Shaping a minibinder against a RelE/ParE family toxin

The target is a RelE/ParE family toxin from a type II toxin-antitoxin system of Pseudomonadota. Its site is largely helical, with contributions from strands and loops, and mixes hydrophobic side chains with polar and charged ones.

Target sequence: MTVFVTKEFARFAHKFRLSADRLLRAAAEVMDGRYDADLGGGVFKQRVAREGGGKSGGFRTIVVFRAGDHSFFVHGFAKSDKANVSAKELKALRQLANVLLGFSDVELRTAQGAGELVEVVRNDEEQDG

Starting binder, 89 residues: MRRRRDEDEDEEDEEDEEDEIEILKYIERARALMKNKGEFRRSSYESIIRVMRKAFRRIEKRLAKDVDLLEIVTAIFRLFEAILEPKIQ

The two are predicted to dock like this:
Amino acid sequence: MTVFVTKEFARFAHKFRLSADRLLRAAAEVMDGRYDADLGGGVFKQRVAREGGGKSGGFRTIVVFRAGDHSFFVHGFAKSDKANVSAKELKALRQLANVLLGFSDVELRTAQGAGELVEVVRNDEEQDG
Amino acid sequence: MRRRRDEDEDEEDEEDEEDEIEILKYIERARALMKNKGEFRRSSYESIIRVMRKAFRRIEKRLAKDVDLLEIVTAIFRLFEAILEPKIQ
């Protein structure tokens, strides 16, 4: 299984210092059927703990998952900033999932080459857990 | 969308709430043309991406105050733009 982030999610992850290890763990949990909510259409809500035990209590992420294939982190928010995605946001997220799940391998590589999808790779060094 | 008025096209001022997701309609049209592109090559892709960019600018203006929704719609647009741009080069 390969884990991607959208360019927009990469900015969120960088802003809030979400490590690759935490994202890979969250994606693996979704693959195992462990997630915060199934939002339909291959869209899942999943929690990601903040490194270092920040005060905010963690983040919610939206993961698009196709069994036996790829996972995509596409949206994230702090629990303190909003409780859930709105109905309009969910509609848009399902359409984003439809786009990603409909990409061929060539299209995925093209989007990756353009910088709009970035593969999450494990750090070689030990994470400062 | 389930208005009981017969008039399905619907006076509901489709420009209001539906505008936030309108770009998705153009994305669907683009996908359909890509599947049938045997005869419509570069000019068809140029037309699609031009329409998508115009739609995105309109939606971006309307969603400027709705940062999260704009971010999601931006991701949709940029992913699709990324796979279309090589086809017009």

All structures and binding outcomes here are computed, and none has been checked by experiment. The starting design, our first running best, meets the target mainly through its third helix, with help from its first. Every mutation is made in the binder.

Is glutamine in place of Asp68, in the third helix, an improvement over the running best?

Result: No, predicted binding is on par. Aspartate forms a salt bridge with target Lys82 but sits near the negative charge of target Glu89. Glutamine gives up both attraction and repulsion and hydrogen-bonds to target His75 and Lys82, apparently an even trade.

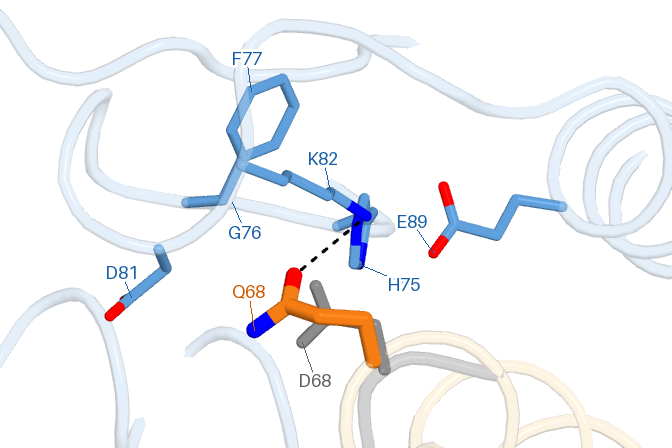
Glutamine in place of Asp68, with the old side chain gray, the new one orange, and target residues, including His75, Lys82 and Glu89, blue. Each close-up shows one of several predicted models, with close polar atoms joined by dashes; the description keeps to bonds found in a majority of the models.

How do aspartate in place of Glu20 and phenylalanine in place of Leu69 affect recognition of the target?

Result: Predicted recognition suffers. In the first helix, Asp20 turns a faint contact with target Lys88 into a salt bridge. In the third, Phe69 keeps leucine's contacts with target Lys88 and Glu89 and adds Ala92. Other first-helix contacts rearrange, suggesting that the ring may be awkward to accommodate.

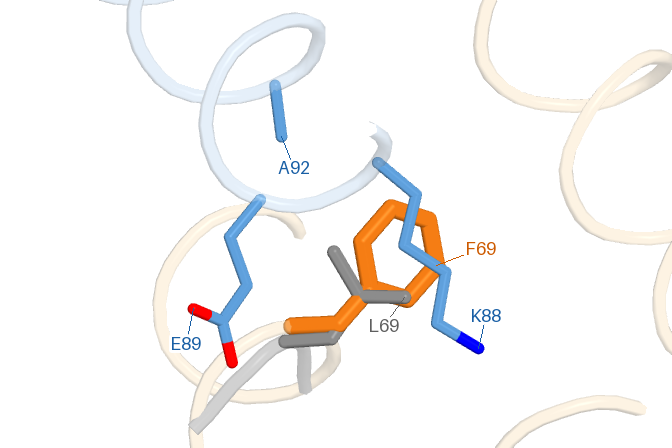
Phenylalanine in place of Leu69, with target Lys88, Glu89 and Ala92.

Judge isoleucine in place of Pro86, late in the third helix: does binding drop?

Result: No, it is predicted to hold steady. Isoleucine rests against target Thr110, which proline only grazes, while binder Arg31 loses its contacts with target Val99 and Gly102.

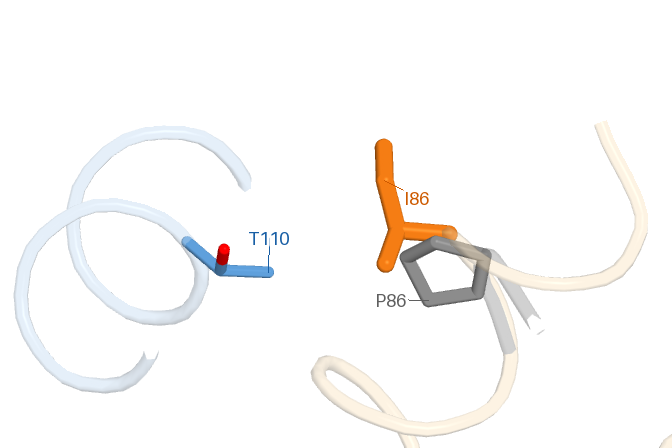
Isoleucine in place of Pro86, with target Thr110.

Do serine in place of Glu17 and histidine in place of Arg31, both in the first helix, improve on the running best?

Result: No, modelled binding is on par. Neither residue at position 17 keeps contact with the target. His31 only brushes target Asn98 and Val99, losing arginine's hydrogen bond to the Val99 backbone and its packing against Gly102, so those contacts seem dispensable.

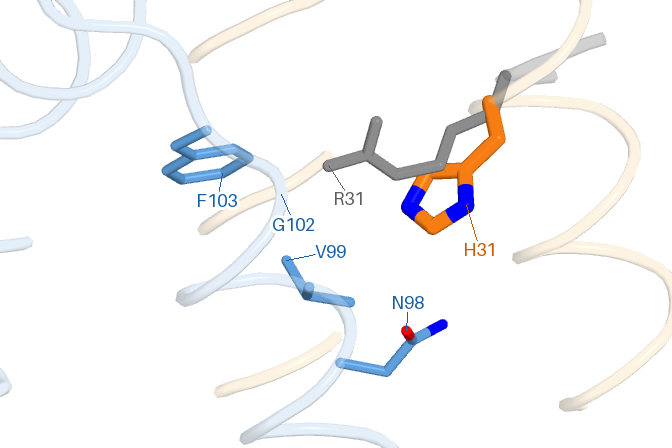
Histidine in place of Arg31, with target Asn98, Val99 and Gly102.

What happens to recognition with phenylalanine in place of Leu24 and lysine in place of Ser47?

Result: Predicted recognition looks essentially the same. On the first helix, Phe24 keeps leucine's contact with target Gln95 and adds Ala92. Position 47, in the second helix, has no lasting target contact before or after.

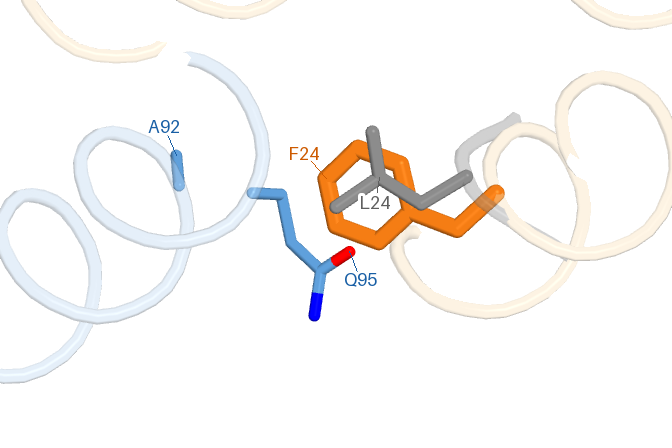
Phenylalanine in place of Leu24, with target Ala92 and Gln95.

Consider tyrosine in place of Asp68 and glutamate in place of Ala82, both in the third helix: does binding drop?

Result: No, computed binding holds steady. Tyr68 exchanges the salt bridge to target Lys82 for added packing against target Phe77. Glu82 lies against target Ala114 and Glu116, which alanine hardly reaches, but brings two negative charges together. Gains and costs may cancel.

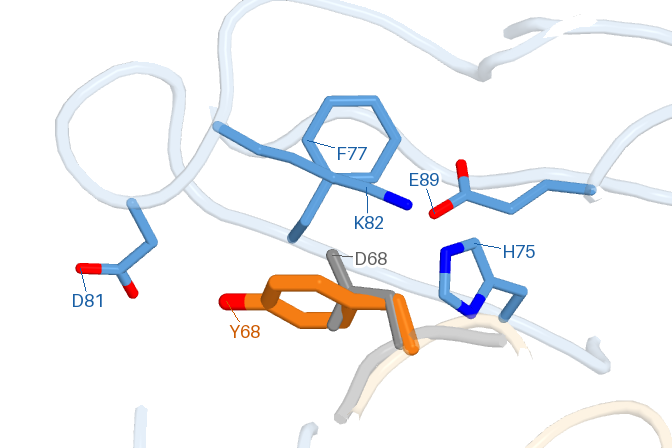
Tyrosine in place of Asp68, with target His75, Phe77 and Lys82.

Is the variant with serine in place of Glu71 and glutamine in place of Ala75, both in the third helix, an improvement?

Result: No, it is predicted to be on par. Gln75 keeps alanine's contact with target Leu96, reaches target Glu8, and hydrogen-bonds to target Thr6 and the Val74 backbone. Ser71, however, loses glutamate's hydrogen bond to target His75 and most of its contact with Glu8, possibly offsetting a gain.

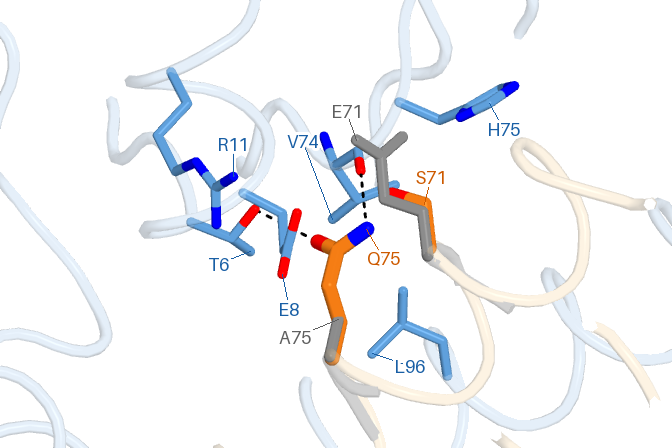
Glutamine in place of Ala75 and serine in place of Glu71, with target Thr6, Glu8, Val74 and His75.

How does recognition respond to glutamine in place of Ile21 and lysine in place of Ile83?

Result: It suffers in the prediction. In the first helix, Gln21 loses a marginal contact with target Lys91. In the third, Lys83 stays against target Phe103 and Glu107, adding a salt bridge to the latter and a hydrogen bond to the target's Gly102 backbone. Yet binder Leu79 parts from Phe103, so the new polar contacts may not repay the disturbed hydrophobic packing.

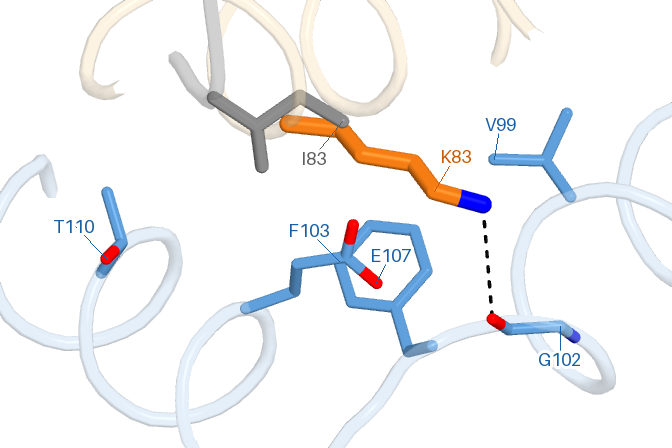
Lysine in place of Ile83, with target Gly102, Phe103 and Glu107.

Take arginine in place of Glu17: does binding drop?

Result: No, predicted binding holds steady. Neither side chain engages the target consistently, which probably explains why reversing the charge matters so little.

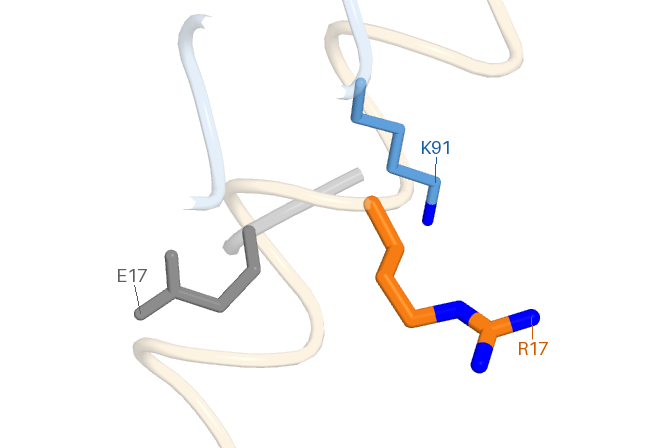
Arginine in place of Glu17, with target Lys91 and the old binder laid onto the new pose.

Do leucine in place of Ala30 and glutamine in place of Ala75 improve on the running best?

Result: Yes, a predicted improvement, and both are carried into the new running best. Gln75 again reaches beyond target Leu96 to hydrogen-bond with target Thr6 and the Val74 backbone, this time with binder Glu71 retained. Leu30, in the first helix, makes no lasting target contact but could help the binder's own packing. The hydrogen bonds are a plausible cause, though neither mutation is tested alone.

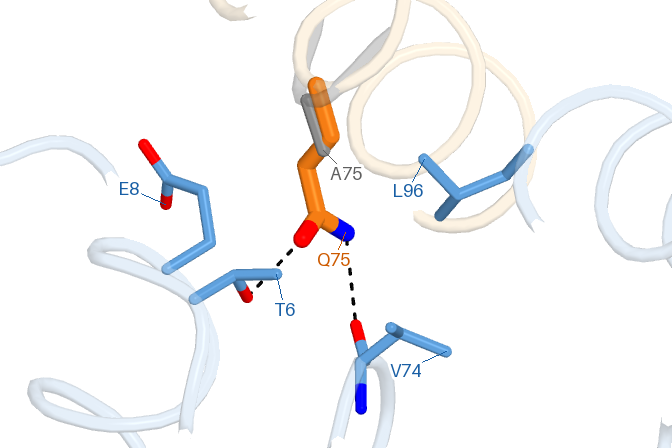
Glutamine in place of Ala75, with target Thr6, Glu8, Val74 and Leu96.

What do leucine in place of Arg31 and tyrosine in place of Val73 do to recognition?

Result: Modelled recognition is essentially unchanged. Leu31 gives up arginine's hydrogen bond to target Asn98 but nestles against that residue and Val99. Tyr73, in the third helix, firms up a slight contact with target Ala92, without evident net benefit.

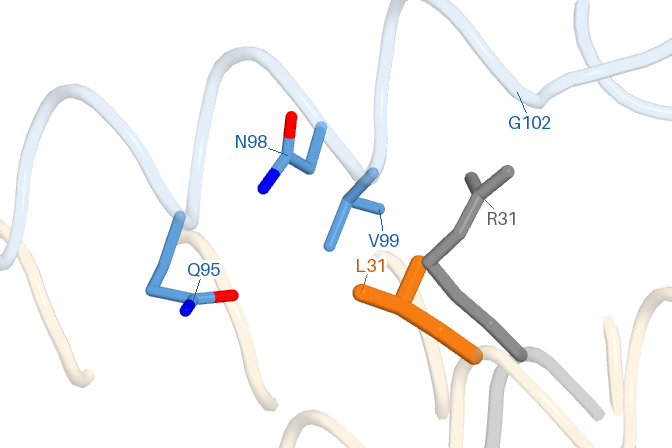
Leucine in place of Arg31, with target Gln95, Asn98 and Val99.

Judge glutamine in place of Glu20 with histidine in place of Gln75: does binding drop?

Result: Yes, predicted binding drops. Histidine still touches target Thr6, Glu8 and Leu96 but makes neither of glutamine's hydrogen bonds, and binder Glu71 loses its bond to target His75. Filling the space may not be enough, although Gln20 also forfeits a salt bridge to target Lys91.

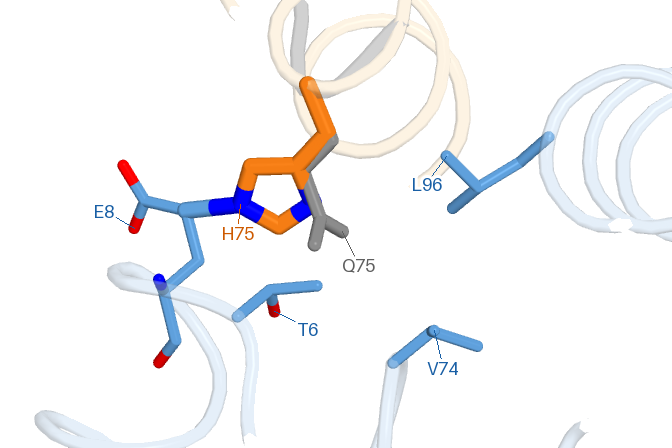
Histidine in place of Gln75, with target Thr6, Glu8, Val74 and Leu96.

Is phenylalanine in place of Leu69, on its own, an improvement?

Result: No, it is a predicted step backward. The ring again adds target Ala92 to leucine's contacts. Binder Asp16 loses its salt bridge to target Lys88, and binder Glu20 switches to that lysine from target Lys91. The extra bulk may unsettle this part of the interface.

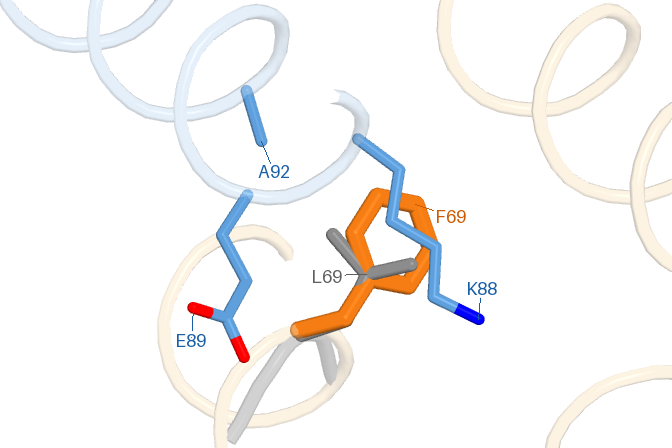
Phenylalanine in place of Leu69, with target Lys88, Glu89 and Ala92.

How does phenylalanine in place of Leu24, on its own, affect recognition?

Result: Predicted recognition improves, and this variant becomes the running best. Where leucine meets target Gln95, the ring lies against target Lys91 and Ala92, and binder Arg31 and Leu79 gain contact with target Val99. A flat ring plausibly suits lysine's hydrocarbon stem and alanine's methyl group. The earlier, neutral Phe24 variant has Lys47 and lacks Leu30 and Gln75, so the benefit seems to depend on context.

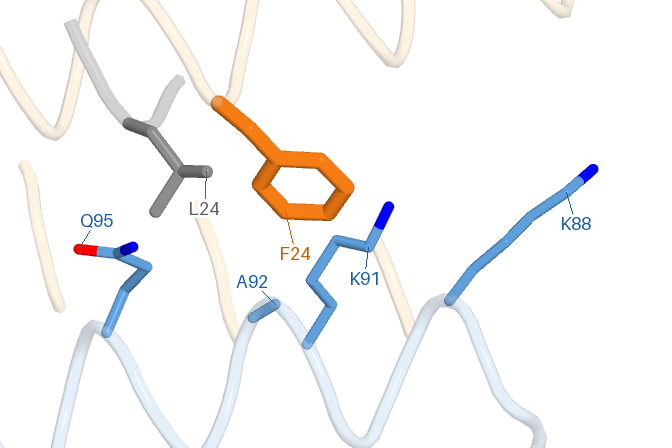
Phenylalanine in place of Leu24, with target Lys91, Ala92 and Gln95.

Weigh methionine in place of Phe24 with phenylalanine in place of Leu69: does binding drop?

Result: Yes, computed binding drops sharply. Met24 keeps the contacts with target Lys91 and Ala92 and adds Gln95, and Phe69 again reaches Ala92. But binder Glu71 loses its hydrogen bond to target His75, and binder Leu79 leaves target Val99. Losing the ring at position 24 probably compounds the cost of Phe69.

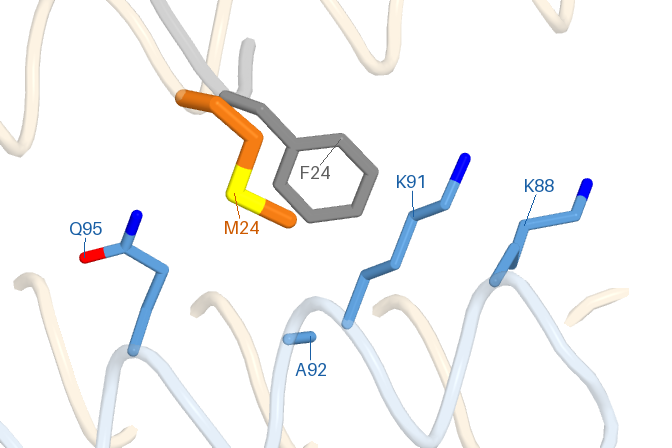
Methionine in place of Phe24, with target Lys91, Ala92 and Gln95.

Do threonine in place of Arg41 and leucine in place of Phe80 improve on the running best?

Result: No, the prediction is a step backward. Position 41, in a loop, has no stable target contact either way. In the third helix, Leu80 meets target Val99 as phenylalanine does, but binder Leu79 loses that residue and binder Ile83 loses target Thr110. The larger ring may support its neighbours' packing.

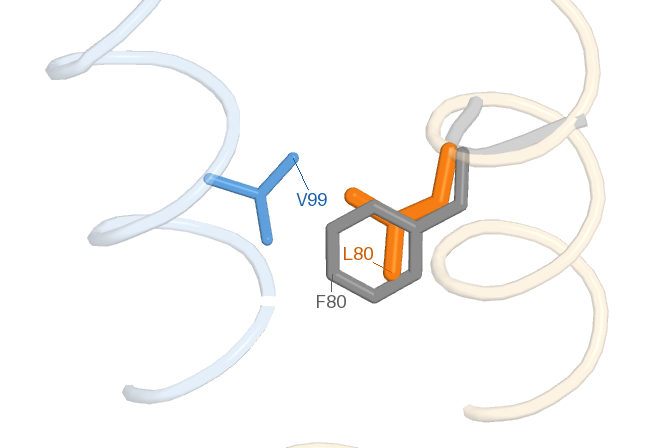
Leucine in place of Phe80, with target Val99.

The best design overall carries Phe24, Leu30 and Gln75. It is predicted to bind better than the start, and its interface is modelled with confidence.

Final sequence: MRRRRDEDEDEEDEEDEEDEIEIFKYIERLRALMKNKGEFRRSSYESIIRVMRKAFRRIEKRLAKDVDLLEIVTQIFRLFEAILEPKIQ

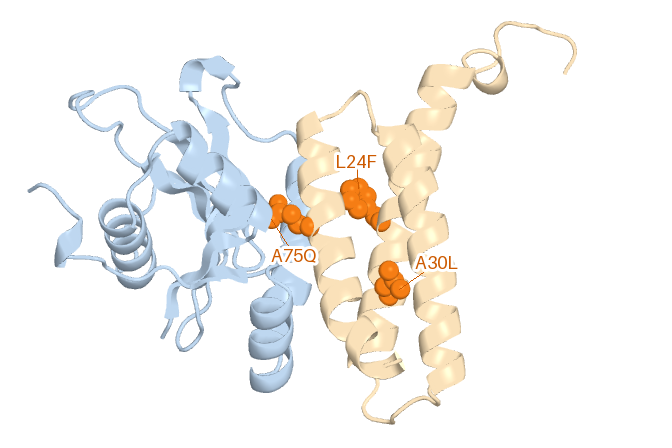
The final complex, with the target pale blue, the binder pale orange, and side chains that differ from the start as orange spheres.

What, then, does this target want? The predictions favor a hydrophobic face on the binder's third helix, where Ile72, Ile76, Leu79, Phe80 and Ile83 cover target Ala92, Leu93, Leu96, Val99, Leu100 and Phe103. Beside it they favor hydrogen-bonding side chains, with binder Gln75 reaching target Thr6 and the Val74 backbone, and binder Glu71 reaching target His75. On the first helix, in a design that already has Leu30 and Gln75, they favor phenylalanine at position 24 against target Lys91 and Ala92.

Binder positions 17, 31, 68 and 86 tolerate the replacements tried. The clearest thing to avoid is phenylalanine in place of Leu69, which lowers predicted binding both alone and in company. Methionine at 24, histidine at 75, leucine at 80 and lysine at 83 also look unfavorable, though each is seen only alongside a second mutation.